# Shaping a nanobody against an ASPP2-like RA domain

The target is an apoptosis-stimulating of p53 protein 2-like (ASPP2-like) RA domain-containing protein.

Target sequence: MLNFDCRSMILTVYLSDGEQALTEVPITPETSCRDVVEFCKEPGESGCHLAEVWRGNERAIPFEHMMYEHLQKWGPRKQEVKFFLRHEDSPTESSDQGGCNSNPFAVCN

Starting nanobody: QLQLVESGGGLVQAGGSMRLSCAASRNIGYGRMGWHRQAPGKQRELVAKIFKSMIQYADSVKGRFTISRDNTKNTVYLQMNSLKVEDTAVYYCAASDYYYDEYYWGQGTQVTVSS

A model of the two together, with the target as the first chain:
């Protein structure tokens, strides 16, 4: 289907853990997660990512995901999901490279 | 380097209108542009920002201020109507250069609203 109807959704993004600061972002089928992050962050901020929290489980959303489709995949459960702008994520935190420092006798070569 | 050149500030009576302009020295593509302000003794706060079709205003200025952008001139505007004494501040333009992951601030322009 070619999305000619120009539909949009409103994504609420919380800017702090206290949920007192938030931004409402209009999402179209062409809006990427990276676009949302760029819109929500303040000038000079770095290391930001968008996180989704569902029933206490938090996951980072990959920057390349299209948020309209992403929200549709949540379906009815999107009403239970909250979205946060986070500042502490590192794209390399899951890398094996850091493990060598925590165990100097590991085979890192 | 990116330079942001602000213009349009000054003195205005409460209830009046003023338009600020901020021109970027080079094409920043779809970089985010916006306005912040800092009143004496207060922290700098967001006034309005625009990125592609996305726009946000601070609650204190909604319905009175309008941000707009002319990408052909690399310029962002802030139309300020129904000005209040509380709007007195130095107004700073801010812009991102998405491809170089850098943020730039203008020099600031004083807006003074007299009662």
């Amino acid at each position: 289907m070619l999305n000619f109807d120009c539909r949009s959704m409103i994504l609420t993004v919380y800017l702090s853990d206290g949920e007192q600061a938030l931004t409402e972002v209009p999402i179209t089928p062409e809006t990427s997660c990276r676009d949302v992050v760029e819109f929500c962050k303040e000038p000079g901020e770095s290391g930001c990512h968008l996180a989704e929290v569902w029933r206490g489980n938090e996951r980072a959303i990959p920057f390349e995901h299209m948020m309209y489709e992403h929200l549709q995949k949540w379906g009815p459960r999107k009403q239970e999901v909250k979205f946060f702008l986070r500042h502490e994520d590192s794209p390399t935190e899951s890398s094996d490279q850091g493990g060598c420092n925590s165990n100097p006798f590991a085979v890192c070569n | 380097q990116l330079q942001l050149v602000e213009s349009g500030g000054g003195l205005v009576q409460a209830g009046g209108s003023m338009r600020l302009s901020c021109a970027a020295s080079r094409n920043i593509g779809y970089g985010r542009m916006g306005w912040h302000r800092q009143a004496p003794g207060k922290q700098r706060e967001l006034v309005a920002k625009i990125f592609k079709s996305m726009i946000q205003y601070a609650d204190s200025v909604k319905g009175r201020f309008t941000i707009s952008r002319d990408n052909t001139k690399n310029t962002v505007y802030l139309q300020m109507n129904s000005l209040k004494v509380e709007d007195t501040a130095v107004y700073y333009c801010a812009a991102s250069d998405y491809y170089y992951d850098e943020y730039y601030w203008g020099q600031g322009t004083q807006v003074t609203v007299s009662s």

The site centres on a target helix running from Arg34 to Cys40, which presents acidic Asp35 and Glu38 beside aromatic Phe39. A loop from Lys41 to Gly44 follows it, and a strand carrying Val25 lies alongside. Both chains are numbered sequentially, without an antibody numbering scheme.

Every structure and binding effect described here is computed rather than measured. Each candidate makes one or more replacements in the template, the best nanobody so far, and is compared with it.

## CDR3 along the helix

The model suggests that Ser96→Leu, Tyr98→Arg and Tyr103→Phe together raise affinity. Binder position 96 trades a hydrogen bond to target Glu38 for packing against it. Where Tyr98 rests against target Arg34 and Glu38, arginine forms salt bridges to Asp35 and Glu38, despite the like charge of Arg34 nearby. Phe103 stays against target Lys41 and Pro43 but leaves Gly44. Charge pairing plausibly helps, though no replacement can be credited alone. This candidate becomes the template.

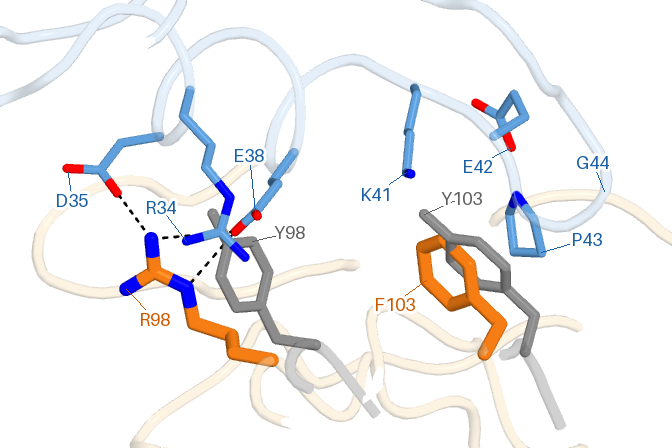
Tyr103→Phe and Tyr98→Arg near target Asp35, Glu38 and Pro43, with old side chains gray, new ones orange and target residues blue. Only one of the repeated predictions is pictured each time, with dashes for its possible hydrogen bonds; the text counts only contacts that most of the models share.

## CDR1 and the end of the helix

With Arg32→Lys, predicted binding deteriorates. The binder's arginine hydrogen-bonds to the backbone of target Glu38, Phe39 and Lys41, and lysine loses the Glu38 bond. Both are positive, so the advantage probably lies in arginine's broad guanidinium group, which can span carbonyls at a helix end. Arg32 stays.

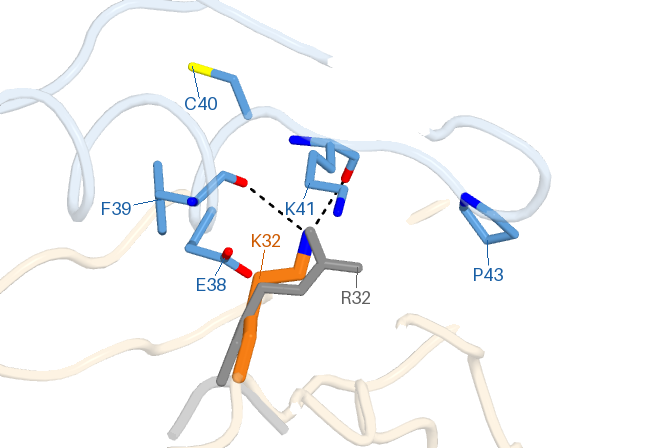
Arg32→Lys beside target Glu38, Phe39 and Lys41.

The binder with Tyr30→Asp is predicted to outbind the template. Neither side chain touches the target consistently, so direct contacts do not explain the gain. Elsewhere, binder Lys49 gains a salt bridge to target Glu42, and binder Arg98 settles against target Glu38, hinting at an indirect effect. Asp30 is carried forward.

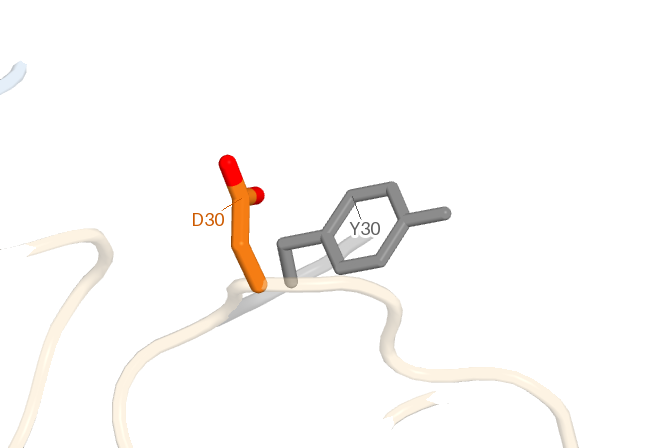
Tyr30→Asp, with no target residue near enough to draw.

For Arg32→Gln, the model expects binding to fall sharply. Glutamine reaches the target backbone only at Glu38. Binder Lys49 also loses its bridge to target Glu42, and binder Leu96 its contact with target Lys41. A shorter, neutral side chain seems unable to cover the helix end, and the template stands.

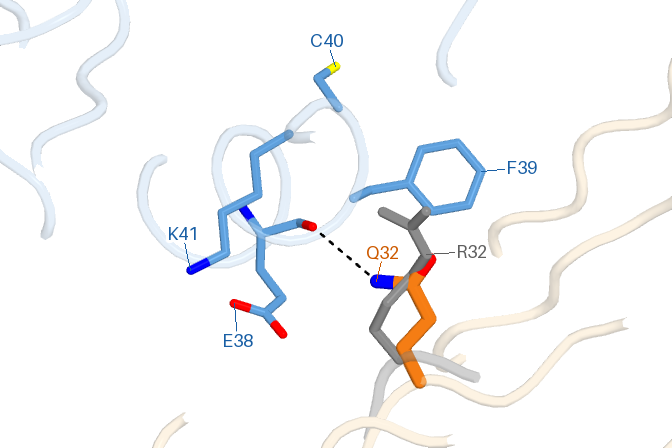
Arg32→Gln with target residues Glu38 to Lys41.

The takeaway for Arg32→Asn is that modelled binding deteriorates. Asparagine likewise keeps only the backbone bond to target Glu38, and binder Leu96 again leaves target Lys41. The penalty is smaller than glutamine's, so length alone cannot set its size. The template keeps arginine.

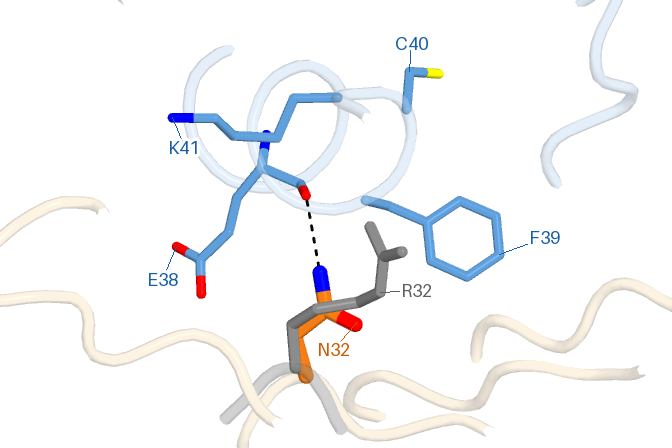
Arg32→Asn with target residues Glu38 to Lys41.

## CDR2 and CDR3 around target Glu38 and Phe39

The model suggests that Ile55→Leu leaves affinity about where it was. Either isomer only grazes target Phe39, so moving the branch point probably changes little. Ile55 is retained.

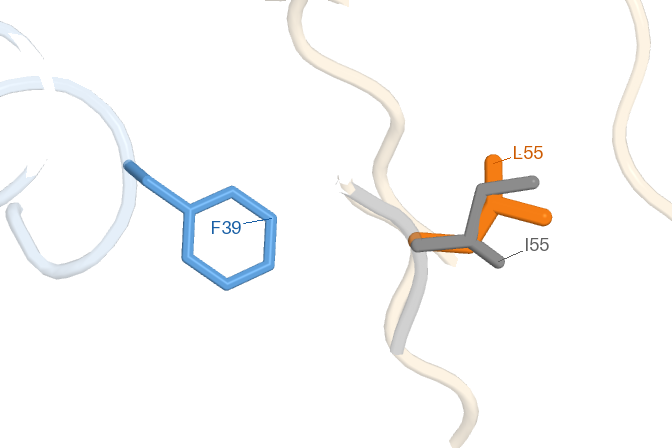
Ile55→Leu near target Phe39.

With Lys49→Leu, Phe51→His and Lys52→Arg, predicted binding deteriorates severely. In the template, Lys49 lies against target Phe39, bonds to its backbone and pairs with Glu42. Binder Phe51 covers target Asp35, Glu38 and Phe39, while binder Lys52 forms a salt bridge to Asp35. Leucine cannot supply lysine's polar bonds, but the model cannot place this candidate reliably, so the cause stays uncertain. It is dropped.

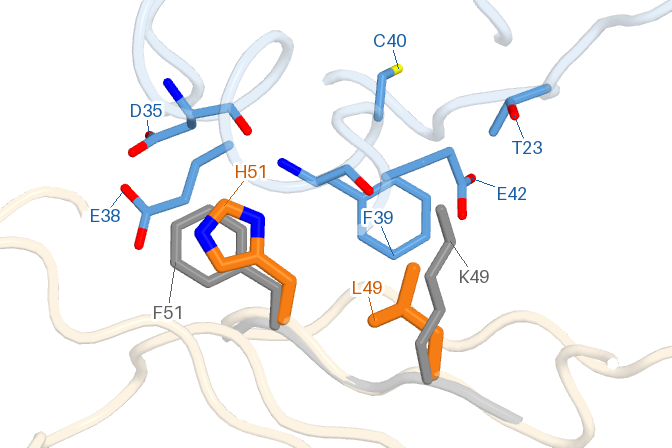
Lys49→Leu and Phe51→His, laid onto the template's pose, near target Asp35, Phe39 and Glu42.

The binder with Lys52→Tyr, Leu96→His and Phe103→Leu is predicted to fall far short of the template. These replacements remove the charge facing target Asp35, the leucine against Glu38 and Lys41, and the ring over Lys41, Glu42 and Pro43. No dependable binding arrangement emerges to show which loss matters most, and none of the replacements is kept.

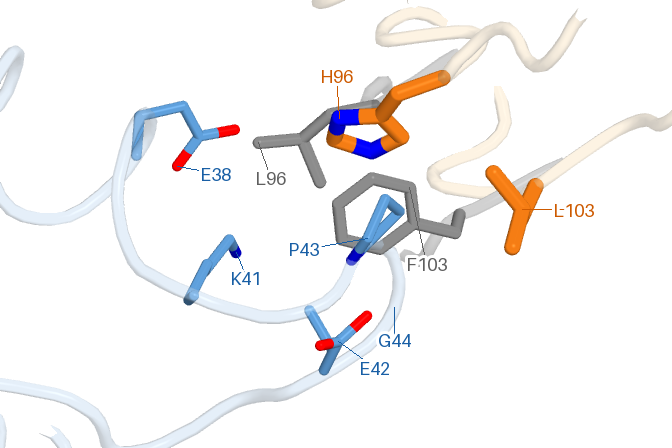
Phe103→Leu and Leu96→His near target Glu38, Lys41 and Pro43.

For Lys49→His, the model expects binding to drop steeply. This replacement alone leaves the nanobody's placement uncertain. Histidine is shorter and mostly uncharged, so it probably cannot reproduce lysine's reach to the target's Phe39 backbone and Glu42. Lys49 stays.

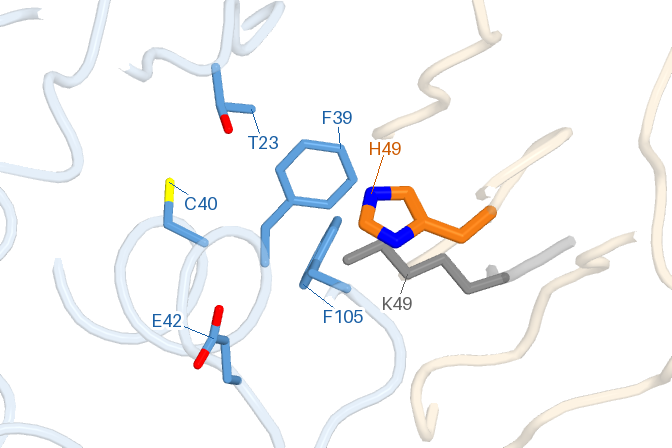
Lys49→His near target Phe39, Cys40 and Glu42.

The verdict on Leu96→Asn is weaker predicted binding. Packing against target Glu38 and Lys41 gives way to a hydrogen bond with Glu38. Binder Asp101 loses its salt bridge to target Lys41 and sits near the like-charged Glu38, while binder Lys49 loses its bridge and Arg98 its packing. Nonpolar contact appears to suit position 96 better, and leucine remains.

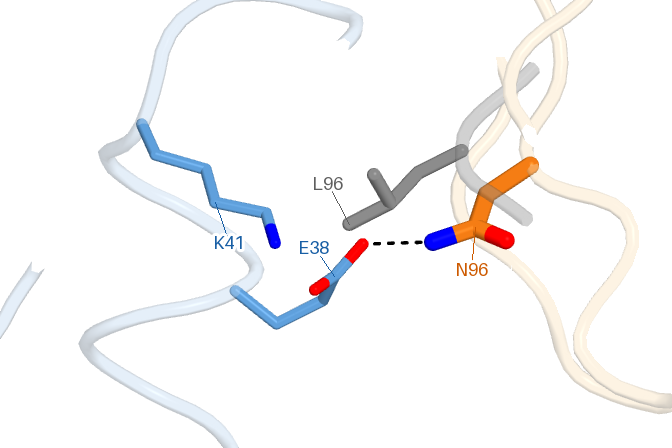
Leu96→Asn beside target Glu38 and Lys41.

The model suggests that Gln56→Tyr leaves affinity essentially unchanged. Both side chains rest against target Phe39, and the aromatic ring finds no new partner. The template keeps Gln56.

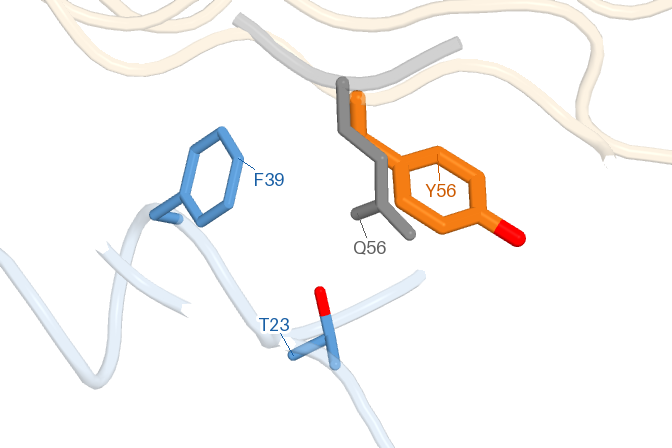
Gln56→Tyr near target Thr23 and Phe39.

## The binding loops across the helix face

With Arg32→Tyr, Gln56→Ile and Phe103→Asn, computed binding deteriorates greatly. The candidate gives up the arginine that bonds to the target backbone and the ring over target Pro43, and alters a neighbour of target Phe39. Its placement is too uncertain to read new contacts or divide the blame, and it is set aside.

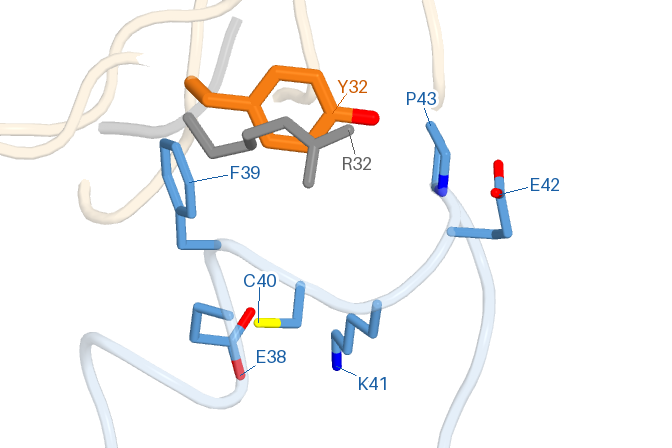
Arg32→Tyr with target residues Glu38 to Pro43.

The binder with Arg98→Leu is expected to underperform the template. Leucine still lies against target Glu38 but cannot form a salt bridge with it. Binder Asp101 now sits near that same acid, and binder Lys49 loses its bridge to target Glu42. Positive charge at position 98 therefore seems useful, and arginine stays.

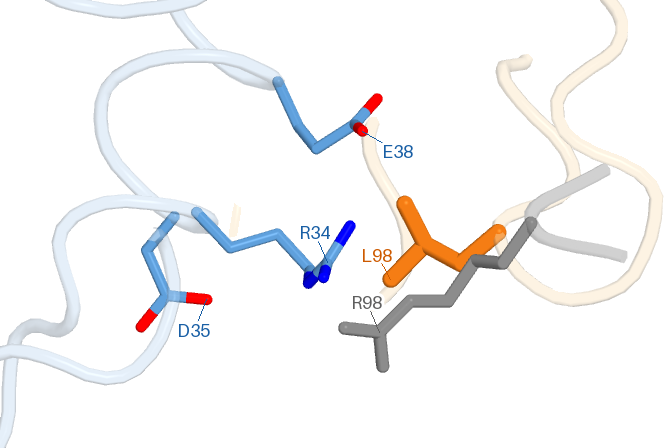
Arg98→Leu beside target Arg34, Asp35 and Glu38.

For Lys49→Val, Phe51→Arg and Lys52→Arg, the model expects binding to fall a long way. Valine cannot make lysine's bond to the target Phe39 backbone, and Arg51 puts a charge where a nonpolar ring covered the helix. Either could hurt, but without a trustworthy structure these remain guesses. The template is unchanged.

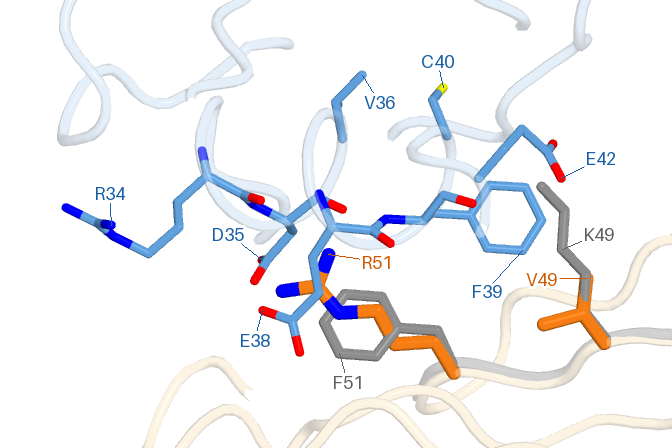
Phe51→Arg and Lys49→Val, laid onto the template's pose, near target Asp35, Glu38, Phe39 and Glu42.

The result for Gly31→Leu, Arg32→Gln and Tyr100→Glu is much weaker predicted binding. Template residues Gly31 and Tyr100 have no lasting target contacts, and the candidate cannot be positioned with confidence. Gln32 alone already carries a large penalty, so this says little about its companions. All are discarded.

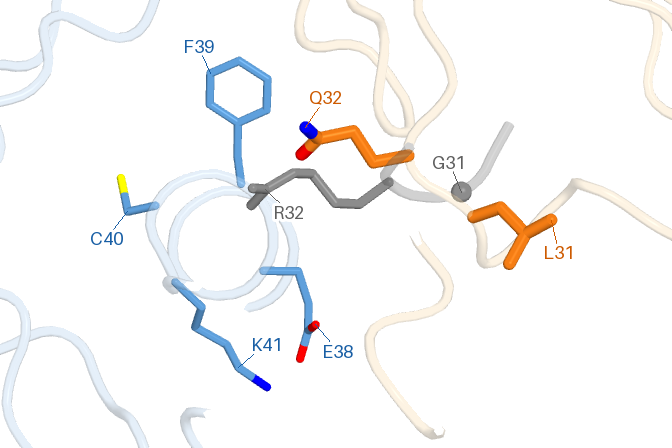
Arg32→Gln and Gly31→Leu near target residues Glu38 to Lys41.

The model suggests that Phe51→Leu leaves affinity higher than before. Leucine covers target Asp35, Glu38 and Phe39, as the ring does. Binder Lys52 gains a hydrogen bond to the backbone of target Glu30, while binder Met54 and Arg98 gain contact with target Thr31 and Arg34, respectively. The smaller side chain may let its neighbours settle closer. Binder Lys49 loses its bridge to target Glu42, and binder Leu96 leaves target Lys41, so neither contact appears essential. This candidate becomes the template.

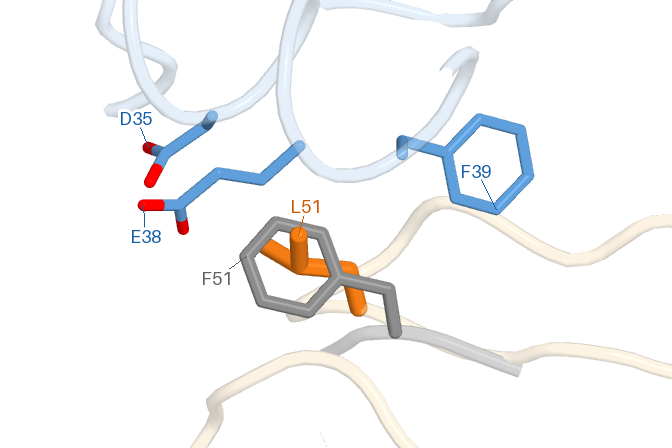
Phe51→Leu against target Asp35, Glu38 and Phe39.

## Around the target backbone at Glu38 to Lys41

With Arg32→Phe, Ile55→Leu and Asp101→Ser, predicted binding deteriorates. Phe32 only brushes target Glu38 and Phe39, without arginine's backbone bonds, and Ser101 lacks aspartate's salt bridge to target Lys41. Position 55 remains marginal, and binder Met54 gains contact with target Val36. Since Leu55 alone made little difference earlier, the lost polar contacts are the likelier cause. The template stands.

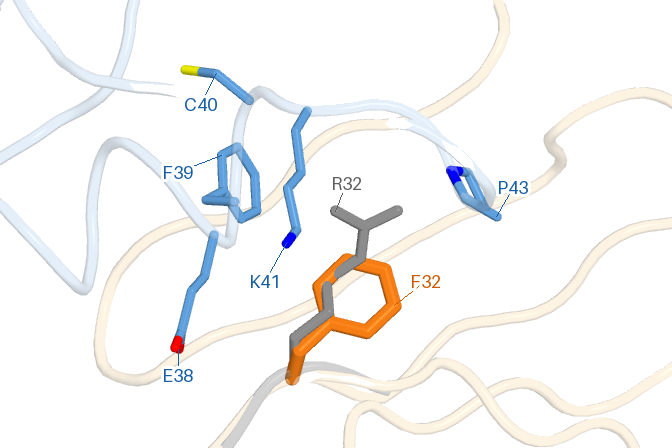
Arg32→Phe near target Glu38, Phe39 and Lys41.

The binder with Arg32→Asn, now alongside Leu51, is predicted to underperform the template. The backbone bond to target Glu38 again survives while those to Phe39 and Lys41 disappear, suggesting that the preference for arginine carries across templates. Arg32 stays.

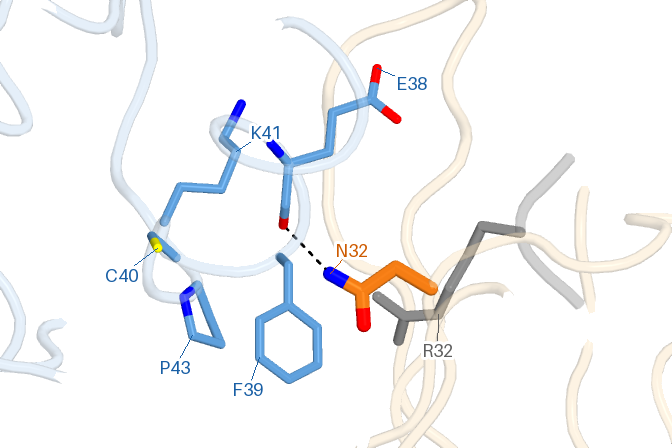
Arg32→Asn near target Glu38, Phe39, Lys41 and Pro43.

## The whole interface

The best design combines Tyr30→Asp, Phe51→Leu, Ser96→Leu, Tyr98→Arg and Tyr103→Phe. It is predicted to bind far better than the starting nanobody, and its interface is modelled with confidence.

Final sequence: QLQLVESGGGLVQAGGSMRLSCAASRNIGDGRMGWHRQAPGKQRELVAKILKSMIQYADSVKGRFTISRDNTKNTVYLQMNSLKVEDTAVYYCAALDRYYDEFYWGQGTQVTVSS

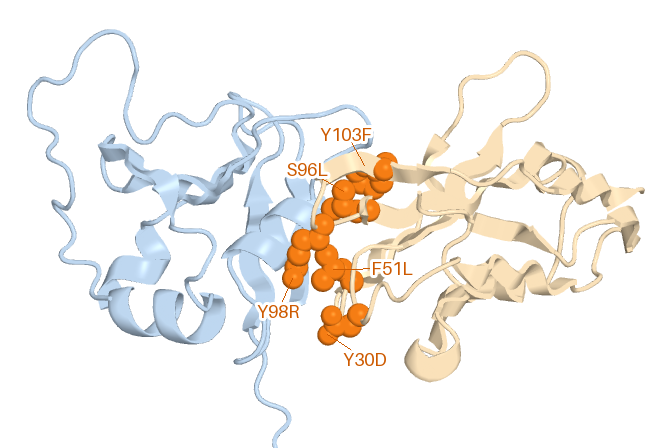
The final complex, with the target pale blue, the binder pale orange and side chains that differ from the start as orange spheres.

The predictions favor a binder that reaches the backbone at the end of the target helix with long, positive hydrogen-bond donors, Arg32 and Lys49. They also favor Arg98 opposite target Asp35 and Glu38. Binder Lys52 and Asp101 pair with target Asp35 and Lys41, respectively, though neither is tested alone.

For packing, the predictions favor leucine at binder positions 51 and 96. Binder Met54 lies against the target's strand and helix, and binder Phe103 and Trp105 cover target Pro43, though their separate contributions are unknown. Binder positions 55 and 56 tolerate leucine and tyrosine, respectively, and aspartate is preferred to tyrosine at position 30 despite making no steady contact.

The changes to avoid, by these predictions, are replacing Arg32, even with lysine, shortening Lys49, putting a small polar side chain at position 96, and removing the positive charge at position 98.